Designing an antibody against a phage tail terminator protein

The target is a phage tail terminator protein from Chromobacterium: MIYSSIDLLFRTIAERLEQRGVGKVGVDVFALHMPEDAVRGVLLRNNFNPSKIDYELPGYREAKVVAVCRGESYPDVYELADQVCRALHLENERLGRLHFNHLRPDTEPNAYPTQASGLYEALVTLSANYVIF

The starting antibody Fv, with heavy (H:) and light (L:) chains each numbered sequentially: VH: QVHLVQSGAEVKKPGASVKVSCKASGYTFDRYYIHWVRQAPGQRLEWMGWIFPPNGRTRYSQKFQDRVTITRDTSASTAYMELSSLRSEDTAVYYCALEFYDEYERTFDIWGQGTMVTVSS VL: DIVMTQSPDSLAVSLGERATINCKSSQNLFQIIYGENLLAWYQQKPGQPPKLLFYWASTRASGVPDRFSGSGSGTDFTLTISSLQAEDVAVYYCHQSYGASLTFGGGTKVEIK

Predicted complex (target, then binder):
């Protein structure tokens, strides 16, 4: 199977979240789209900035990823966002086919109500610097 | 090398509860989802739910969510499925099965031997 | 829930002949994160738990004979036994693990004609 750099990044992050018990991929952890009827989960998407090539470290890429955490209450959303932040804070570590110089949250999450059925969401923005093996 | 051993057959009256155990050996208990799947005589397999033993998180089938509770005892490497308010339609063989989460196959390669639960008035 | 429809319900095939089992899902089973269709096939013999034959629609599980093959994508999937053997008499189930709730097909009973 052939993945683009960003597809492999999303898969790697999703698998890390599952490994750390944050959610089950395809059930609680999604890429690109979250099911309309999901009452809890983490959606991984890009932040609309293209991945940058790190010319000082050949083969390394820089990327931003947004994890949208959804829940049924303010405490549930913050707990989920905290789990995401703890799972996705690492340095100099290999996960699957990627080696990360770093993967880390950039911002404190701030929850807001959504239009969908009284649910809440919070965004966790992540910075990644990595190479593909 | 991974084995699942379930508790023995049960006979119950309508309205009672049953609790089936599933003991895992041959691996660390924290590397699998443990699923419960039942099969009534002559019918298809029905998924009931799963537990993730490291944190105890569960997910239940909508059909069973009001009556099923799945738990684990990590010190005993054992998962439990409790089904309450039993009806005759709950007569079935109940299986536990493993999903090895870091292979991402999303399949059940290892199954318990099954536990027959009979509900009769 | 994703509905899994198998056909036929039962199938009688002479020894050495081809058996073909179809499975249709009510939704596309392609998981974009993995790039795979989350469809599995199981064989179940009387008094035994199911045995995994294929995952990701077409990937063979360990120990499954070469005469078995799985194919298809999206919503349409096929299990084929190219040359039926006596030990292949069983009920075969397709299974989706794409959704939050997992579902099985109704089964196809394969018998020797």
């Amino acid at each position: 199977m052939i993945y683009s750099s960003i597809d492999l990044l999303f898969r790697t992050i999703a698998e890390r979240l599952e490994q750390r018990g944050v959610g089950k991929v395809g059930v609680d952890v999604f890429a690109l789209h979250m099911p309309e009827d999901a009452v809890r989960g983490v959606l991984l998407r890009n932040n609309f900035n293209p991945s940058k090539i790190d010319y000082e470290l050949p083969g390394y890429r820089e990327a931003k990823v947004v994890a949208v955490c959804r829940g049924e209450s303010y405490p549930d959303v913050y707990e989920l966002a905290d789990q995401v932040c703890r799972a996705l804070h690492l340095e100099n570590e290999r996960l699957g086919r990627l080696h990360f110089n770093h993967l880390r949250p950039d911002t404190e999450p701030n929850a807001y109500p959504t239009q969908a059925s009284g649910l809440y969401e919070a965004l966790v923005t992540l910075s990644a610097n990595y190479v593909i093996f | 090398q991974v084995h699942l051993v379930q508790s023995g057959a049960e006979v119950k009256k309508p309205g009672a509860s049953v609790k089936v155990s599933c003991k895992a050996s041959g691996y660390t208990f924290d590397r699998y989802y443990i699923h419960w799947v039942r099969q009534a005589p002559g019918q298809r397999l029905e998924w009931m739910g799963w537990i993730f033993p490291p944190n105890g998180r569960t997910r239940y089938s909508q059909k069973f969510q009001d009556r099923v509770t799945i738990t684990r005892d990590t010190s005993a490497s054992t998962a439990y499925m409790e089904l309450s308010s039993l009806r005759s339609e709950d007569t079935a063989v109940y299986y536990c099965a493993l999903e090895f989460y870091d292979e991402y196959e999303r399949t059940f390669d290892i199954w318990g031997q099954g536990t027959m639960v009979t509900v009769s008035s | 829930d994703i509905v899994m429809t198998q056909s036929p319900d039962s199938l009688a095939v002479s020894l050495g002949e081809r058996a073909t089992i179809n499975c249709k899902s009510s939704q596309n089973l392609f998981q974009i994160i993995y790039g795979e269709n989350l469809l599995a096939w199981y064989q179940q013999k009387p008094g035994q738990p199911p045995k995994l034959l294929f995952y990701w629609a077409s990937t063979r599980a360990s120990g499954v004979p070469d005469r078995f093959s799985g194919s298809g994508s999206g919503t349409d999937f096929t299990l084929t036994i190219s040359s039926l053997q006596a030990e292949d008499v069983a009920v075969y189930y397709c299974h989706q693990s794409y959704g939050a709730s997992l579902t099985f097909g109704g089964g196809t009973k394969v018998e020797i004609k």

All structures and binding outcomes here are computed, and none rests on experiment.

Variant 1. Is H:p.Arg57Asn with L:p.Gly35Lys worse at binding than the starting design? Prediction: no, it is better, and becomes the best design so far. In CDR-H2, H:Arg57 pairs with target Asp28 but lies near target Arg40. The pose shifts, and the neutral asparagine hydrogen-bonds to target Gln83 and the Gly21 backbone, plausibly also easing repulsion. L:Lys35 only grazes the target, though neither substitution is tested alone.

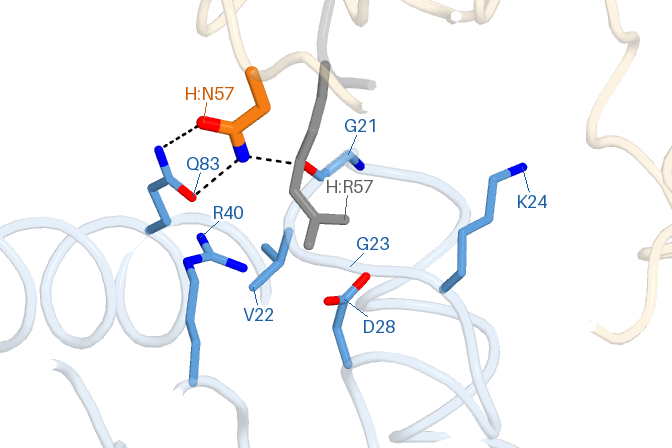
H:p.Arg57Asn with target Gly21, Asp28, Arg40 and Gln83, showing the old side chain gray, the new orange and the target blue. Throughout, dashed lines are the polar contacts of just the one model drawn; the description keeps to bonds found in a majority of the models.

Variant 2. Is H:p.Asp109Ala with L:p.Thr59Asn a poorer binder than the best design so far? Prediction: no, it is about equivalent, and is not kept. Neither position, in CDR-H3 and CDR-L2 respectively, holds a lasting target contact before or after.

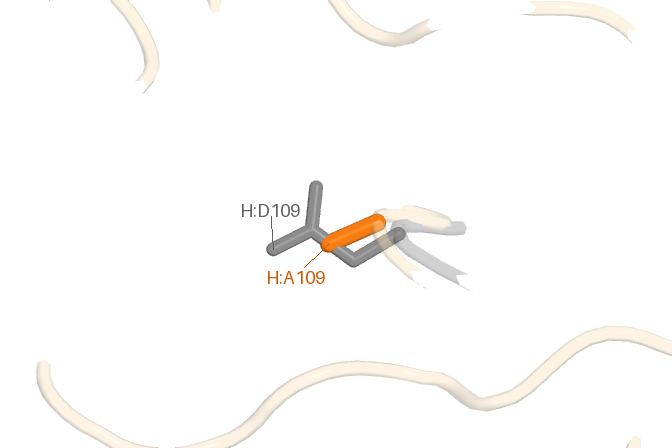
H:p.Asp109Ala, with no target residue close enough to draw.

Variant 3. Should H:p.Arg31Ser, H:p.Tyr33Asn, H:p.Tyr101Asn and H:p.Arg106Trp together weaken binding? Prediction: no, binding stays about the same, and the best design so far stands. The three smaller residues give up most of their contacts. In CDR-H3, tryptophan replaces a salt bridge to target Glu18 with a hydrogen bond and packs against target Glu18 and Lys24, perhaps compensating.

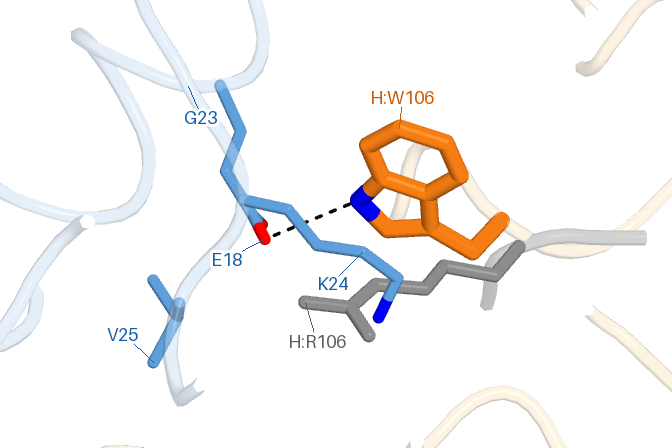
H:p.Arg106Trp with target Glu18, Lys24 and Val25.

Variant 4. What do H:p.Tyr33Phe, H:p.Arg106Leu, L:p.Tyr34Phe and L:p.Lys35Tyr do to affinity? Prediction: they lower it sharply, leaving no reliable pose, and are dropped. H:Tyr33, H:Arg106 and L:Tyr34 all make polar bonds to the side chain or backbone of target Glu18. Phenylalanine and leucine side chains cannot, which may leave this acid short of partners.

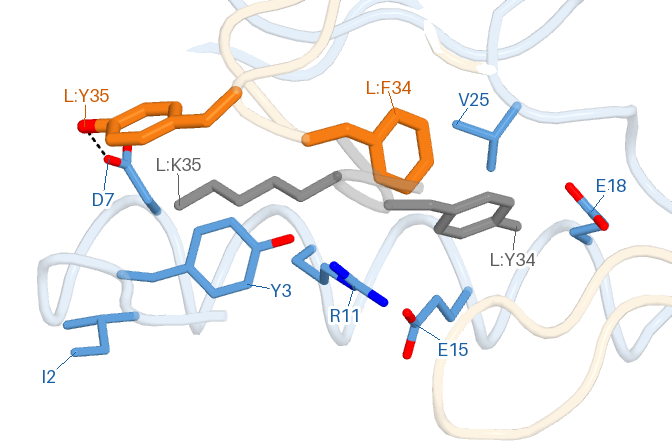
L:p.Tyr34Phe and L:p.Lys35Tyr with target Arg11, Glu15, Glu18 and Val25.

Variant 5. Is H:p.Asp30Thr with H:p.Asn57Arg worse at binding than the best design so far? Prediction: yes, far worse, so it is discarded. Arginine recovers the salt bridge to target Asp28, but again approaches Arg40 and forfeits asparagine's two hydrogen bonds. This supports asparagine here, although H:Thr30 also loses a backbone bond to target Arg20.

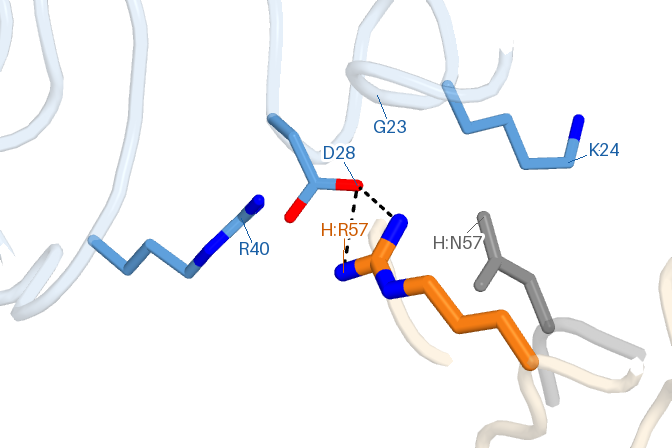
H:p.Asn57Arg with target Lys24, Asp28 and Arg40, the old binder laid onto the new pose.

Variant 6. Is H:p.Tyr33Ile with L:p.Tyr34Ile a poorer binder? Prediction: yes, much poorer, with no dependable pose, and it is set aside. The heavy-chain tyrosine lies against target Gly21 and Lys24, the light-chain one against Glu15, Glu18 and Val25. Branched isoleucine probably matches neither their reach nor their hydrogen bonding.

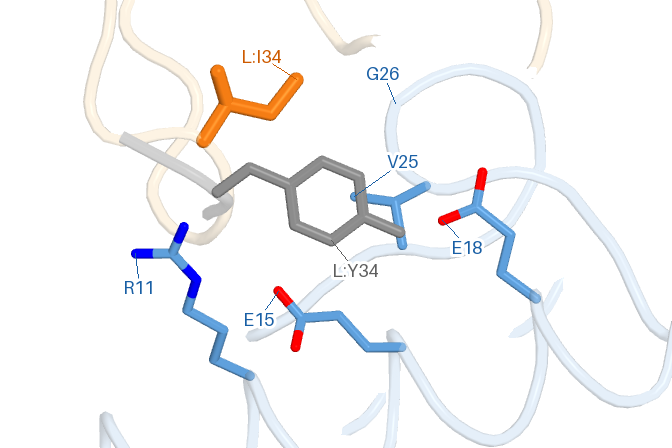
L:p.Tyr34Ile with target Glu15, Glu18 and Val25.

Variant 7. Should H:p.Asn55His, H:p.Arg106Lys, L:p.Ile33Leu and L:p.Tyr34Glu bind worse than the best design so far? Prediction: yes, far worse; no credible pose emerges, and none is kept. Glutamate would put a negative charge beside target Glu15 and Glu18, a likely source of repulsion. The other three also alter contacting residues, so the cause is uncertain.

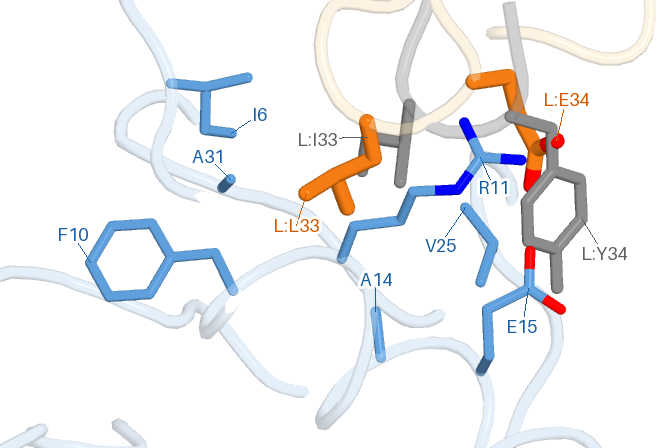
L:p.Ile33Leu and L:p.Tyr34Glu with target Arg11, Glu15 and Val25.

Variant 8. How do H:p.Trp50Glu, H:p.Asn57Val, H:p.Glu99Gln and L:p.Ile33Leu affect affinity? Prediction: it falls steeply, the pose becomes uncertain, and the variant is dropped. Target Lys24 would lose both the ring of H:Trp50 and its salt bridge with H:Glu99. Valine also lacks the amide through which H:Asn57 can hydrogen-bond.

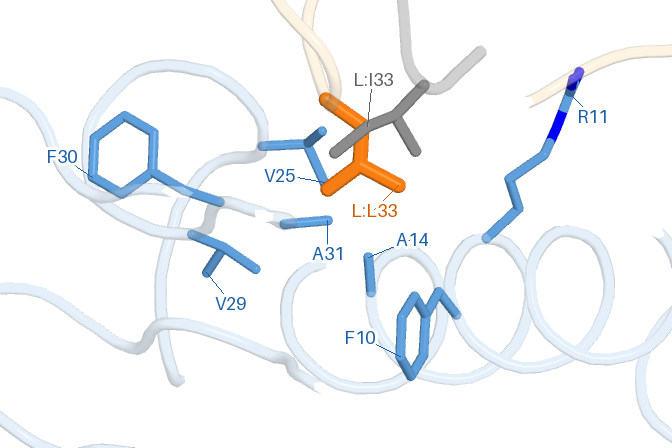
L:p.Ile33Leu with target Arg11, Val25, Phe30 and Ala31.

Variant 9. Is the variant carrying H:p.Asp30Tyr, H:p.Arg59Leu, H:p.Tyr101Gln and L:p.Ile33Asp worse at binding? Prediction: yes, much worse, and it is not retained. In CDR-L1, isoleucine packs against target Arg11, Val25, Phe30 and Ala31; aspartate, ill suited to this largely nonpolar patch, keeps only Val25. The pose moves, H:Arg59's salt bridge to target Asp28 disappears, and the other two positions lose most contact.

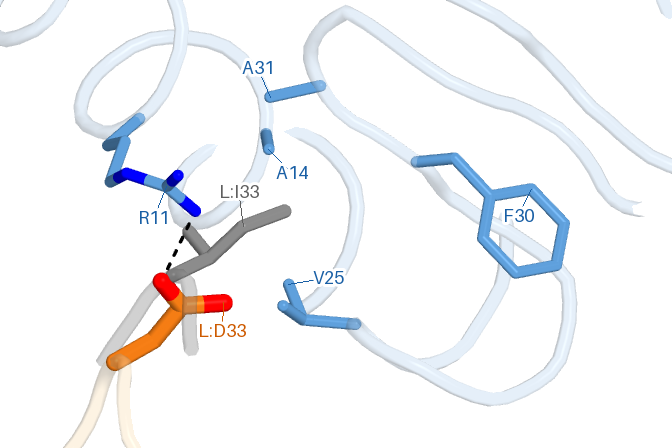
L:p.Ile33Asp with target Arg11, Val25, Phe30 and Ala31.

Variant 10. Do H:p.Arg31Lys, H:p.Pro54Leu, L:p.Ile32Asp and L:p.Leu102Gln make a poorer binder? Prediction: no, a better one, which becomes the best design so far. H:Lys31 and H:Leu54 merely brush target Gln19 and Arg20 respectively, and the light-chain pair makes no steady contact. H:Asn55 gains packing against target Gln83, perhaps because its loop adjusts, but the contacts explain little of the improvement.

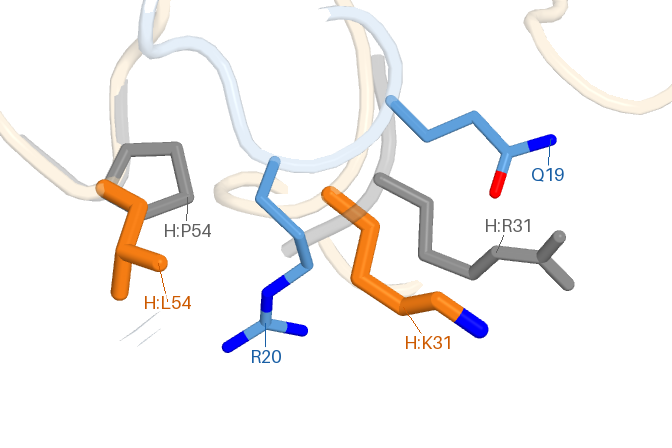
H:p.Arg31Lys and H:p.Pro54Leu with target Gln19 and Arg20.

Variant 11. Should H:p.Tyr33Asp with H:p.Tyr104His bind worse than the best design so far? Prediction: yes, far worse, so both are discarded. In CDR-H1, aspartate gains a salt bridge to target Lys24 but loses tyrosine's packing and its bond to the Glu18 backbone. Histidine newly touches target Glu15. Since variant 3 tolerates H:Asn33, added charge near target Glu18 may matter more than the missing ring.

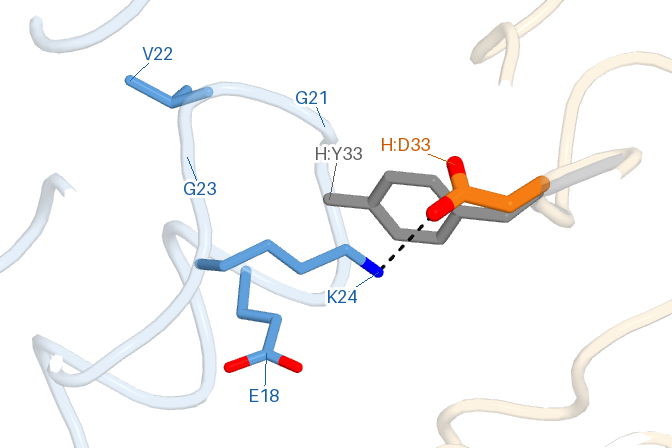
H:p.Tyr33Asp with target Glu18, Gly21 and Lys24.

Variant 12. What happens to affinity with H:p.Tyr33His, H:p.Arg59Leu, H:p.Glu99Gln and L:p.Gly99Ala? Prediction: it drops greatly, without a trustworthy pose, and the best design so far remains. Neutralizing H:Arg59 and H:Glu99 removes their salt bridges to target Asp28 and Lys24. Each sits near a like charge too, but any relief is apparently insufficient in this combination.

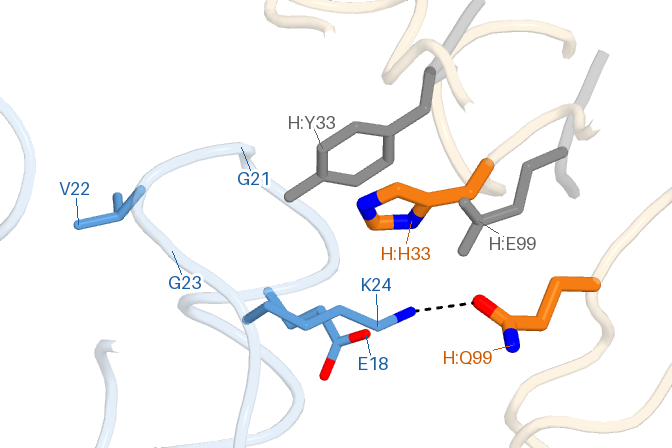
H:p.Tyr33His and H:p.Glu99Gln with target Glu18, Gly21 and Lys24.

Variant 13. Is the combination H:p.Phe52Asp, H:p.Asn55Ser, H:p.Asn57Gln and H:p.Tyr104Arg worse at binding? Prediction: yes, far worse, and it is left behind. The three original CDR-H2 residues hold target Arg20, Gly21 and Gln83. The pose shifts and none of the four replacements keeps steady contact, suggesting that this loop needs particular shapes as well as polarity.

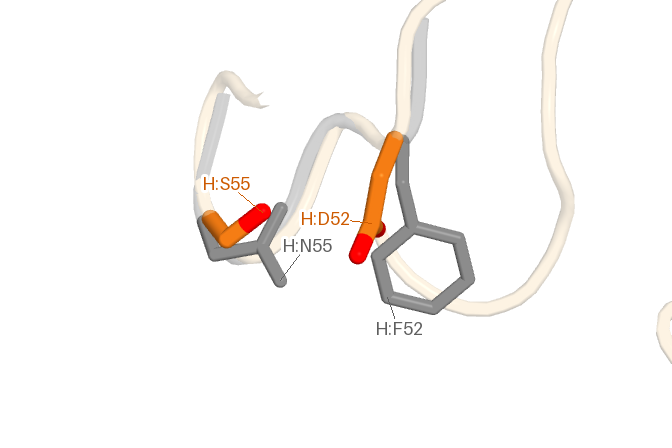
H:p.Asn55Ser and H:p.Phe52Asp, the old binder laid onto the new pose, with no target residue close enough to draw.

Variant 14. Do H:p.Phe52Tyr, H:p.Arg59Tyr, H:p.Glu99Lys and L:p.Ala100Asp give a poorer binder? Prediction: yes, a much poorer one, with no convincing pose, and it is dropped. Lysine would face target Lys24 with a like charge where glutamate forms a salt bridge. H:Tyr59 also gives up the charge pairing with target Asp28, so both changes may contribute.

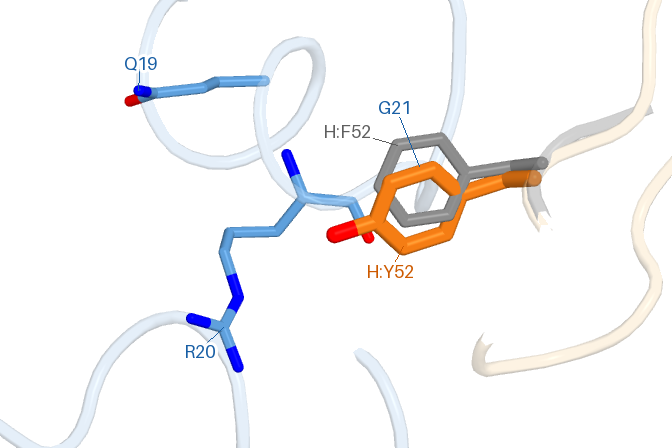
H:p.Phe52Tyr with target Gln19, Arg20 and Gly21.

The best design overall is variant 10, which also carries both substitutions from variant 1. It has a confident modelled interface and is predicted to bind far better than the start: VH: QVHLVQSGAEVKKPGASVKVSCKASGYTFDKYYIHWVRQAPGQRLEWMGWIFPLNGNTRYSQKFQDRVTITRDTSASTAYMELSSLRSEDTAVYYCALEFYDEYERTFDIWGQGTMVTVSS VL: DIVMTQSPDSLAVSLGERATINCKSSQNLFQDIYKENLLAWYQQKPGQPPKLLFYWASTRASGVPDRFSGSGSGTDFTLTISSLQAEDVAVYYCHQSYGASQTFGGGTKVEIK

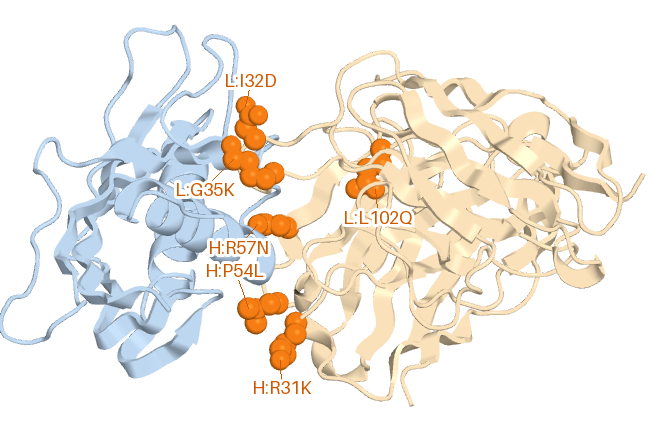
The whole final complex, target pale blue and binder pale orange, with side chains that differ from the start as orange spheres.

What does this target want? Most evidence comes from combined substitutions, so individual preferences are inferences. The predictions favor polar partners for target Glu18, from L:Tyr34, H:Tyr33 and H:Arg106, though asparagine and tryptophan at the latter two are tolerated in one combination. They favor acidic H:Glu99 and aromatic H:Trp50 at target Lys24, and basic H:Arg59 at target Asp28. Around target Gly21 and Gln83, they favor the ring of H:Phe52 and the short amides of H:Asn55 and H:Asn57, while target Val25 and Ala31 suit nonpolar L:Ile33.

The predictions argue against arginine at H:57, acids at H:33, L:33 or L:34, stripping hydrogen-bond donors from around target Glu18, and giving up the salt bridges to target Lys24 and Asp28.